# Nanobody mutations against a methylated-DNA methyltransferase domain

The target is an Actinomycetes protein containing the DNA-binding domain of methylated-DNA-[protein]-cysteine S-methyltransferase.

Target sequence: MTSLEQPPDSAPGRDPAGFGGLVAAVVRAIPAGRVLSYGDIAELLERGGPRQVAAVMAAGAPGTAGWPWWRVVRADGSLPERLRPAALAEYRAEGTPLRAAADRPDMRRARWTPDAGELGELDRLHAALSVRRDPMDA

Starting nanobody, numbered sequentially along the chain: EVQLVESGGGLVQPGGSLRLSCAASGGTSSTNNMGWFRQAPGKEREFVAAILRALGYTAYADSVKGRFTISADNSKNTAYLQMNSLKPEDTAVYYCAKIRFPYLSDWGQGTLVTVSS

Predicted structure:
């Protein structure tokens, strides 16, 4: 046995976890009681579109075990019908603002708009995760 | 890779104004999701302002709310920080950063703002 298993090296200028991993990182960052749409995630990553994000949500990706999938919804706050009962349970547990019909998040109130504290954490998170940026960080 | 270059820092009296610029080039050089941070001597770097244009949203640290305004012009690949009613405690090196939420992917070199009489 002499084969060195080489994981794919992170190429300069590319994400270190691939698109699915970046989607998972955004999804895990959404706090309880808040949601984002598929389009919101694509716009925040500046990569792909809502369809590609939805594909990651449907198929899963590295880092998606136990992730808060119910916090990612269509632009109108809806999810596929079969997921609705489980998602509603999570919204009630988390205090997610719901429409009057209580069938899905009220996107005007539930859409995540990171506050100054959450945005301040980005600096700490970058340093901890060693996101590709500065060779001297290695 | 995105290169970020800040400019517009300098010495200003209390109550004065400055406008900082952050020019982005290379790679994905859009200014849709940008932040400003600052670091005063002997202190940790702190958040100042962010624009998340994709969400139609801006945010500010409480200490600068009402005095600072972040904006961006994608046709020039430049983000701005308009700083009004400056105070001595605003003295710091100001850095812009590219946000790829939930990460900061690229940083500028910084521009010094000194507020003193």
């Amino acid at each position: 046995m002499t084969s060195l298993e080489q994981p794919p090296d992170s190429a300069p200028g590319r994400d270190p976890a691939g698109f699915g991993g970046l989607v998972a990182a955004v999804v895990r960052a959404i706090p309880a009681g808040r949601v984002l749409s598929y389009g919101d995630i694509a716009e925040l990553l500046e990569r792909g579109g809502p369809r590609q994000v939805a594909a990651v949500m449907a198929a899963g990706a590295p880092g998606t075990a136990g992730w808060p999938w119910w916090r990612v919804v269509r632009a109108d706050g809806s999810l596929p019908e079969r997921l609705r009962p489980a998602a509603l349970a999570e919204y009630r547990a988390e205090g997610t603002p719901l429409r009057a019909a209580a069938d899905r998040p009220d996107m005007r109130r539930a859409r995540w708009t990171p506050d100054a504290g959450e945005l301040g954490e980005l600096d700490r998170l970058h340093a901890a995760l060693s996101v590709r940026r500065d060779p001297m960080d290695a | 890779e995105v290169q970020l270059v800040e400019s517009g820092g300098g010495l200003v009296q209390p109550g004065g104004s400055l406008r900082l610029s952050c020019a982005a080039s290379g790679g994905t050089s859009s200014t849709n999701n940008m932040g400003w941070f600052r670091q005063a001597p002997g202190k940790e770097r702190e958040f100042v302002a962010a624009i998340l244009r994709a969400l139609g949203y801006t945010a500010y640290a409480d200490s600068v709310k009402g005095r600072f305004t972040i904006s961006a012009d994608n046709s020039k690949n430049t983000a701005y920080l308009q700083m009004n009613s400056l105070k001595p405690e605003d003295t710091a090196v100001y850095y812009c950063a590219k946000i790829r939420f939930p990460y900061l992917s690229d940083w500028g070199q910084g521009t010094l703002v000194t507020v003193s009489s």

All structures and outcomes here are computational predictions, and none comes from an experiment.

## CDR edges and the target's Leu119 to His126 stretch

The first step combines A59T and L104I. In CDR2, Ala59 only grazes the target's Pro114 and Leu119. In CDR3, Leu104 rests on target Leu122 and Asp123, and its backbone hydrogen-bonds to His126. The pair seems inconsequential for predicted binding, so the starting design remains the parent, the best design so far. Thr59 adds a faint touch on target Ala116, while Ile104 keeps the packing without the hydrogen bond. Swapping one leucine isomer for another probably changes little here.

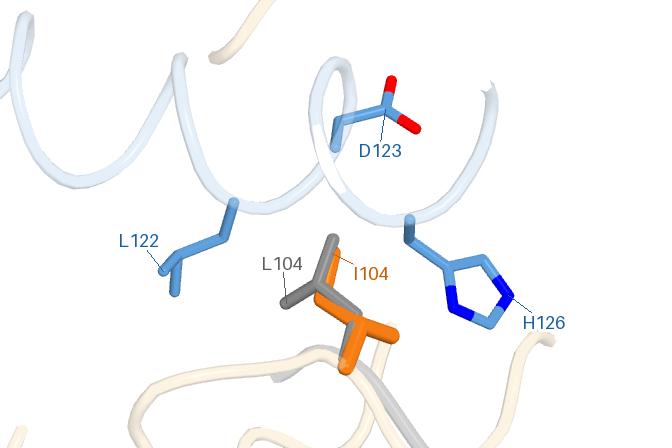
L104I beside target Leu122, Asp123 and His126, with the old side chain gray, the new one orange and target residues blue. Dashes in these pictures mark polar contacts in a single prediction; a bond that most other predictions lack is treated as absent in the text.

The next step pairs S30N with A59T. Ser30, in CDR1, hydrogen-bonds to target Glu46, and Ala59 again lies at the fringe. The mutations leave the modelled hold on the target about as it was, and the parent stays. Asn30 merely brushes Glu46, and Thr59 skims target Pro114 to Ala116 and Leu119. The binder's Ile99 and Pro102 lose their contacts with target Leu122 and Leu125, with no evident cost.

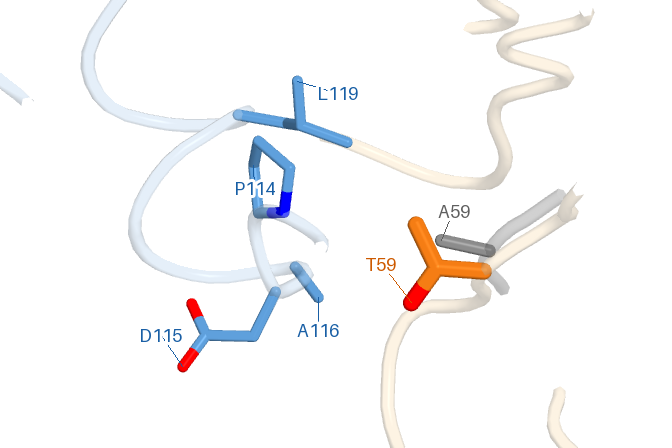
A59T near target Pro114, Asp115, Ala116 and Leu119.

## Around the target's Asp40 to Glu46

L55V and R100F come next. The binder's Leu55 lies against target Asp40, Leu44 and Arg111, with a backbone hydrogen bond to Arg111, while its Arg100 hardly reaches target Leu44 and Leu45. This pair is expected to weaken the complex greatly and is dropped. No reliable pose emerges, so there are no new contacts to read. Valine may be too short to replace leucine, or phenylalanine may disturb CDR3.

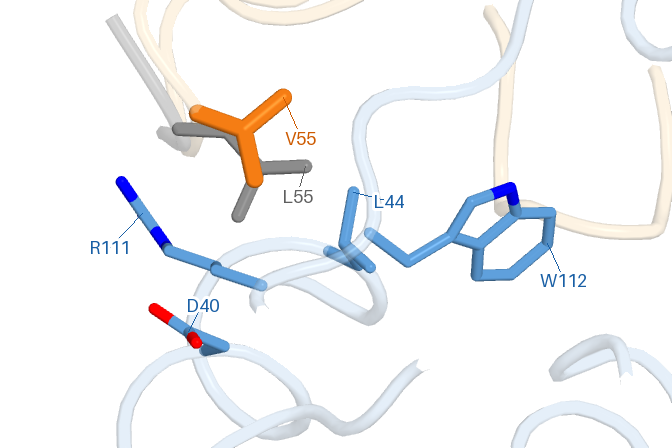
L55V with target Asp40, Leu44, Arg111 and Trp112.

The following step makes N33R and Y57L. The binder's Asn33 hydrogen-bonds to target Glu46 and the backbone of Glu43. Its Tyr57 covers target Thr113 and Pro114 and hydrogen-bonds to the Pro114 backbone. The mutant is predicted to bind far less avidly than the parent, which is kept. Its placement on the target is uncertain. Arginine might seem suited to an acidic patch, but it may be too long for the space asparagine fills, and the effect of Leu57 cannot be separated out.

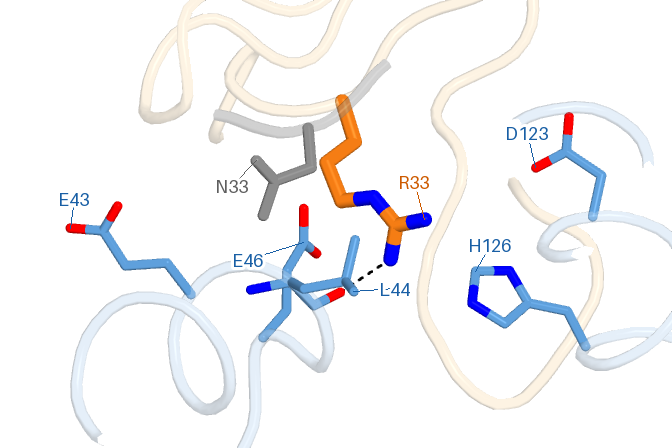
N33R with target Glu43, Leu44, Glu46, Asp123 and His126.

## CDR3 and its neighbouring loops

Now Y103Q joins L104I. The binder's Tyr103 sits against target Leu22, Leu125 and Leu129, and Leu104 has its contacts with target Leu122, Asp123 and His126. Predicted affinity improves, and this variant becomes the parent. Gln103 touches only Leu129, and Ile104 only Leu122, so the contacts do not explain the gain. L104I made no difference alongside A59T, but that is not enough to credit Y103Q.

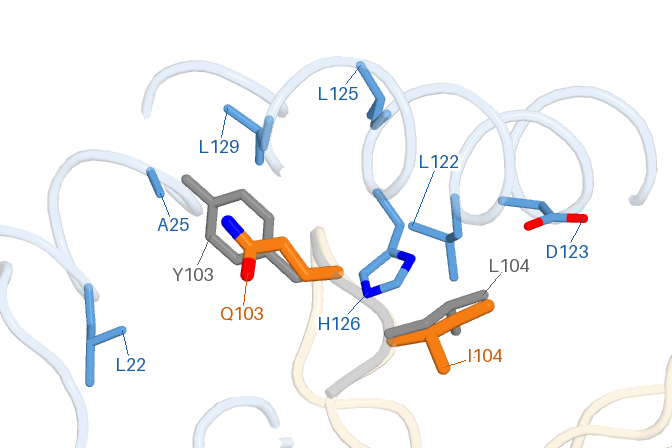
Y103Q and L104I among target Leu22, Leu122, Asp123, Leu125, His126 and Leu129.

S30N, L55K and S105K are then applied together. In this parent, Ser30 bonds to target Glu46, Leu55 nestles among target Asp40, Leu44, Arg111 and Pro114, and Ser105 has no lasting contact. The result is a much poorer predicted binder and is set aside. Neither lysine engages the target steadily, and Asn30 only grazes Glu46. CDR2 shifts: Ala54 loses its contacts, while Arg53 forms a salt bridge with target Asp40 and leans on Glu43 and Leu44. A plausible reading is that lysine cannot replace the nonpolar packing of Leu55, and the new salt bridge does not compensate.

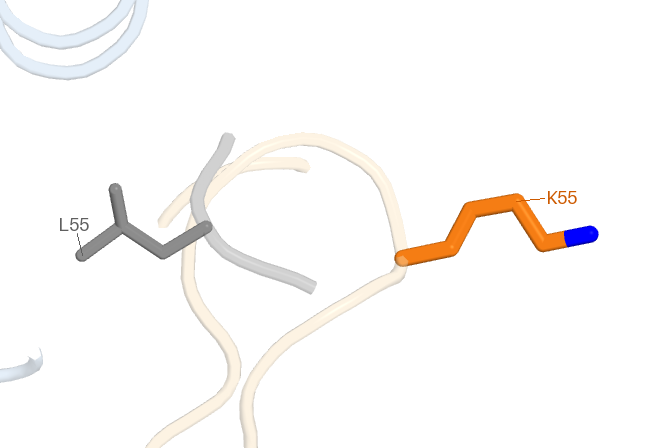
L55K, with the old binder laid onto the new pose and no target residue close enough to draw.

The next step is S30G with P102I. Ser30 supplies its hydrogen bond to target Glu46, and Pro102 in CDR3 fits against Ala25 and Val26 of a target helix. The pair appears highly unfavorable to predicted binding, and the parent stands. No dependable pose is found. Glycine has no side chain to offer Glu46, and losing the proline ring could loosen CDR3, so either mutation may be responsible.

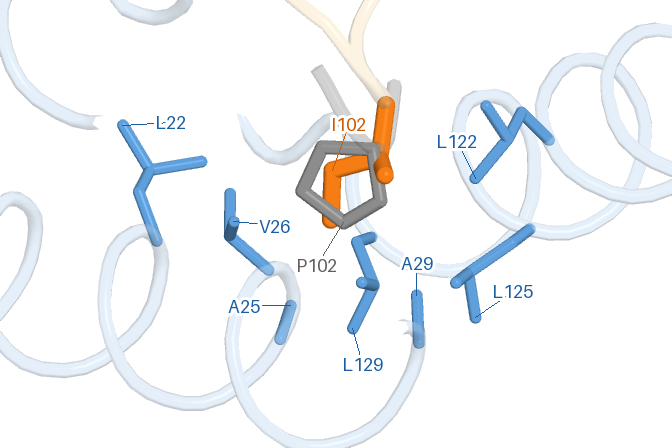
P102I near target Leu22, Ala25, Val26, Ala29 and Leu122.

N32F and F101V follow. The binder's Asn32 is in slight contact with target Glu46, whereas its Phe101 occupies a hydrophobic pocket of target Leu44, Trp112, Pro114 and Leu122. The mutations leave the computed hold far looser and are discarded. The complex again lacks a trustworthy pose. Valine probably fills too little of the pocket, although a bulky Phe32 could also interfere.

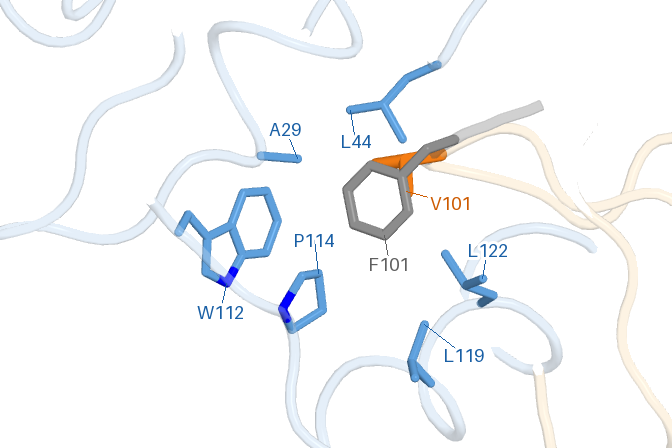
F101V, laid onto the earlier design's pose, with target Leu44, Trp112, Pro114 and Leu122.

Another step brings together A54V, P102I and D106N. The binder's Ala54 touches target Glu43 and Leu44, and its backbone bonds to Arg111. Pro102 rests on target Ala25 and Val26, and Asp106 makes no persistent contact. The trio is expected to weaken the complex severely and is not kept. With no credible pose, the cause is uncertain. P102I has now appeared in two such variants, which casts suspicion on it, though branched Val54 might also crowd the target.

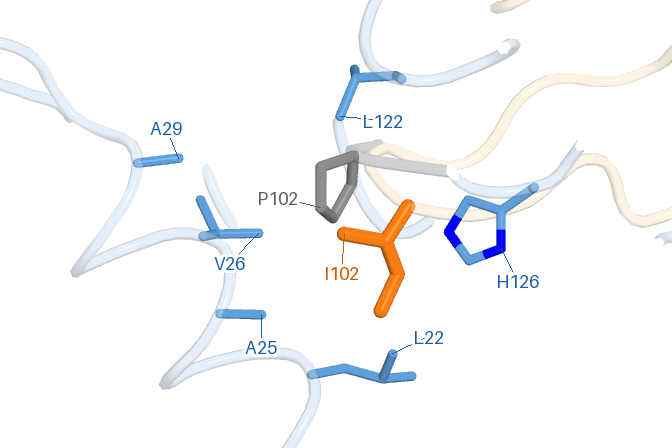
P102I with target Leu22, Ala25, Val26, Ala29, Leu122 and His126.

## CDR2 and the pocket beside the target's Pro114

This step makes A54S, Y57S and Q103Y, the last restoring the original tyrosine. Ala54 contacts target Glu43, Leu44 and Arg111, Tyr57 lies over target Thr113 and Pro114, and Gln103 touches target Leu129. The mutant should, by prediction, bind more avidly than the parent, and it takes over that role.

Ser54 keeps alanine's contacts and adds a hydrogen bond to the target's Glu43 backbone. Ser57 retains only Thr113, Tyr103 regains Leu22, and the binder's Phe101 now reaches target Leu119. The small hydroxyl group and the restored aromatic packing are both plausible contributors. The gain also shows that a tyrosine at 57 is dispensable in this setting.

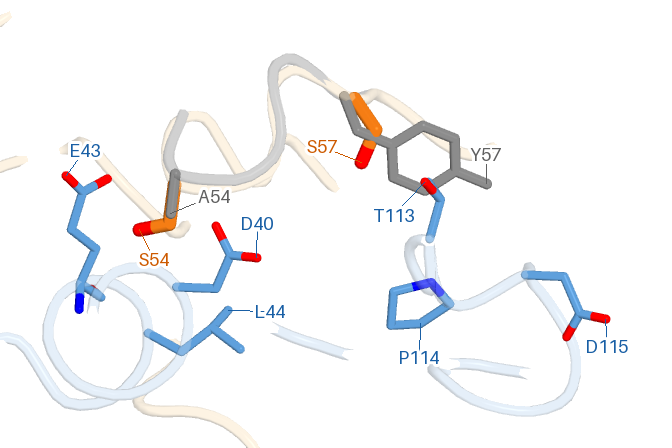
A54S and Y57S beside target Asp40, Glu43, Leu44, Thr113, Pro114 and Asp115.

Next come A59L and F101I. Ala59 lightly touches target Pro114, Ala116 and Leu119, while Phe101 spans target Leu44, Trp112, Pro114, Leu119 and Leu122. Predicted affinity diminishes, so the parent is retained. Leu59 settles on Asp115 and Leu119, but Ile101 keeps only Trp112 and Pro114. The emptier pocket probably outweighs any benefit at position 59.

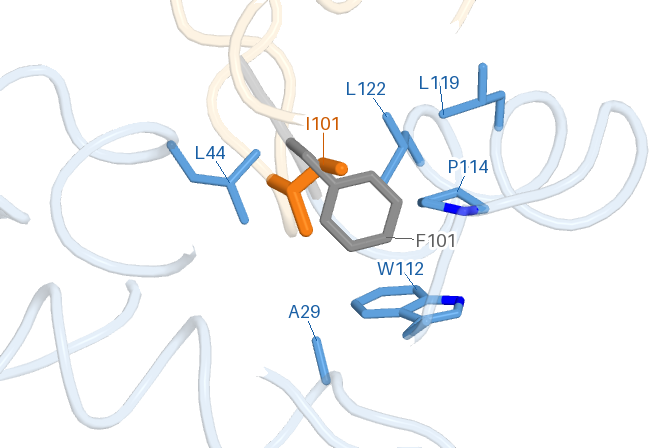
F101I among target Ala29, Leu44, Trp112, Pro114, Leu119 and Leu122.

S30N and A59T are now tried on this parent, where Ser30 still bonds to target Glu46 and Ala59 remains at the fringe. The pair makes a better predicted binder and is carried forward. Asn30 keeps the Glu46 hydrogen bond. Thr59 bonds to the target's Pro114 backbone and sits against Asp115, Ala116 and Leu119. The binder's Phe101 also gains a backbone-to-backbone hydrogen bond with target Leu44.

The same pair was neutral in the starting design, so its value depends on the surrounding sequence. Tyr57 used to bond to the Pro114 backbone, and its replacement by serine may have freed that site for threonine.

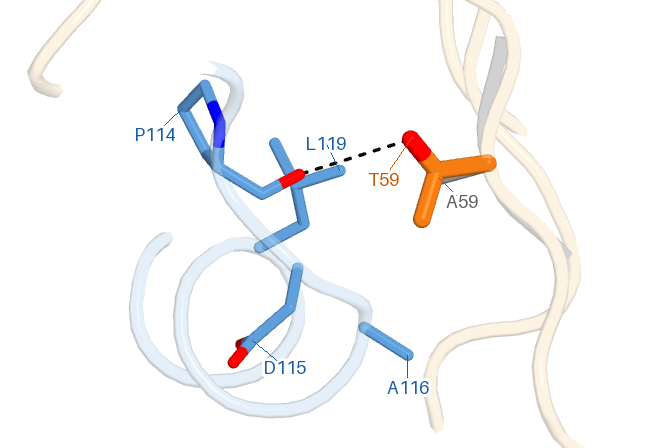
A59T with target Pro114, Asp115, Ala116 and Leu119.

The next step combines S54L and F101I. Ser54 hydrogen-bonds to target Glu43 and Arg111 and touches Leu44. Phe101 contacts target Ala29, Leu44, Trp112, Pro114 and Leu122, alongside its backbone bond. The mutations seem unfavorable to predicted binding and are dropped. Leu54 touches only Glu43, and the binder's Leu55 slips off Pro114. Ile101 loses Ala29, Pro114 and the backbone bond. Position 54 may be too cramped for leucine, while isoleucine again appears to underfill the pocket.

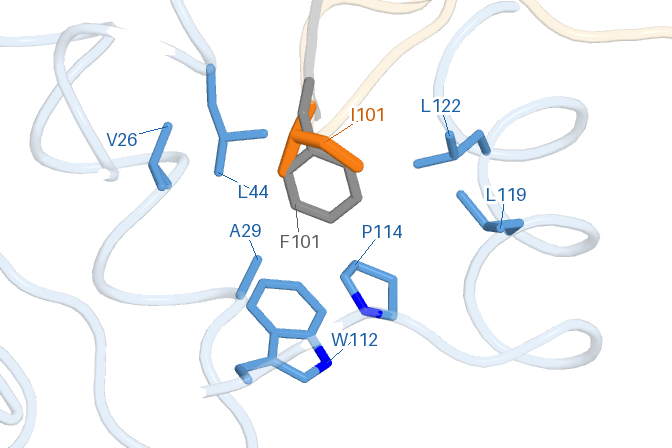
F101I near target Ala29, Leu44, Trp112, Pro114 and Leu122.

F101Y and P102Y then alter adjacent CDR3 residues. Phe101 fills its pocket, and Pro102 meets target Ala25, Val26 and Leu125. The pair leaves the modelled hold much looser, and the parent is unchanged. Tyr101 reaches target Leu36 but gives up Ala29, Leu122 and the backbone bond, while Tyr102 loses Leu125. The binder's Asn30 and Asn33 both lose their bonds to target Glu46. The extra bulk may displace CDR3 and pull CDR1 out of position.

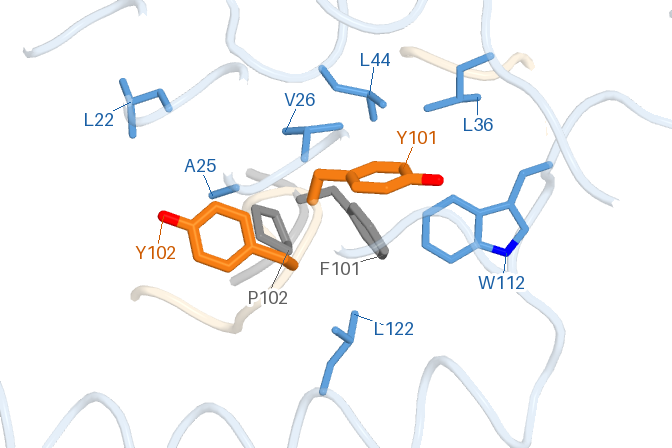
F101Y and P102Y with target Ala25, Val26, Leu36, Leu44, Trp112 and Leu122.

## The target's Glu43 and Glu46

This step pairs S54K with K98E. Ser54 has its contacts with target Glu43, Leu44 and Arg111, and Lys98 in CDR3 forms a salt bridge with target Glu46. The mutations are expected to weaken the complex sharply and are not adopted. Lys54 touches only Glu43, the binder's Leu55 again loses Pro114, and Glu98 finds no stable partner. Charge reversal probably turns attraction to Glu46 into repulsion, and lysine, like leucine, seems too large at 54.

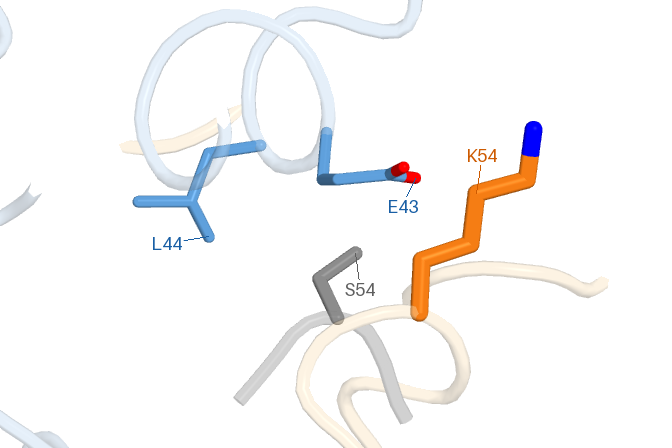
S54K beside target Glu43 and Leu44.

## The whole interface

The best design overall carries S30N, A54S, Y57S, A59T and L104I. It has a confidently modelled interface and is predicted to bind far better than the starting nanobody.

Final sequence: EVQLVESGGGLVQPGGSLRLSCAASGGTSNTNNMGWFRQAPGKEREFVAAILRSLGSTTYADSVKGRFTISADNSKNTAYLQMNSLKPEDTAVYYCAKIRFPYISDWGQGTLVTVSS

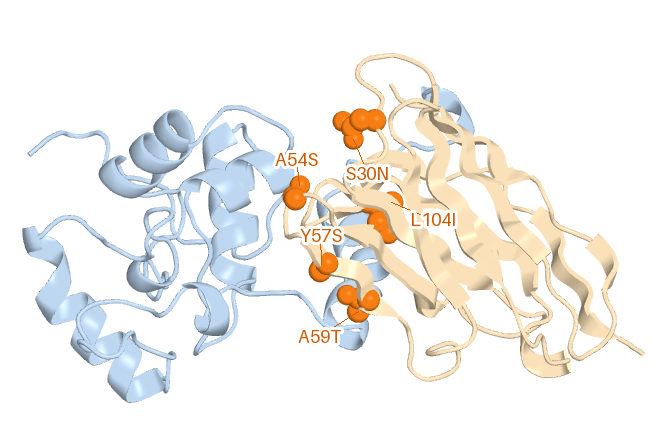
The final complex, with the target pale blue, the binder pale orange and the side chains that differ from the start as orange spheres.

The predictions favor a hydrophobic CDR3 centre, with Phe101 in the pocket of target Leu44, Trp112, Pro114 and Leu122, and Pro102 against target Ala25 and Val26. The binder's Ile99, Tyr103 and Ile104 extend this packing along the target helix from Leu122 to Leu129, where positions 103 and 104 tolerate some variation. Framework Phe47 covers target Ala116, Leu119 and Gly120, while framework Arg45 and Trp107 engage target Asp123.

At target Glu46, the favored partners are a positive Lys98 and compact hydrogen-bond donors at binder positions 30 and 33. In CDR2, the predictions prefer a small residue at 54, ideally serine, leucine at 55, and serine at 57 together with threonine at 59.

They argue against replacing Phe101, Pro102 or Leu55, placing large side chains at 33 or 54, and putting an acid at 98. Since every step changes several residues at once, these preferences are inferences from combinations.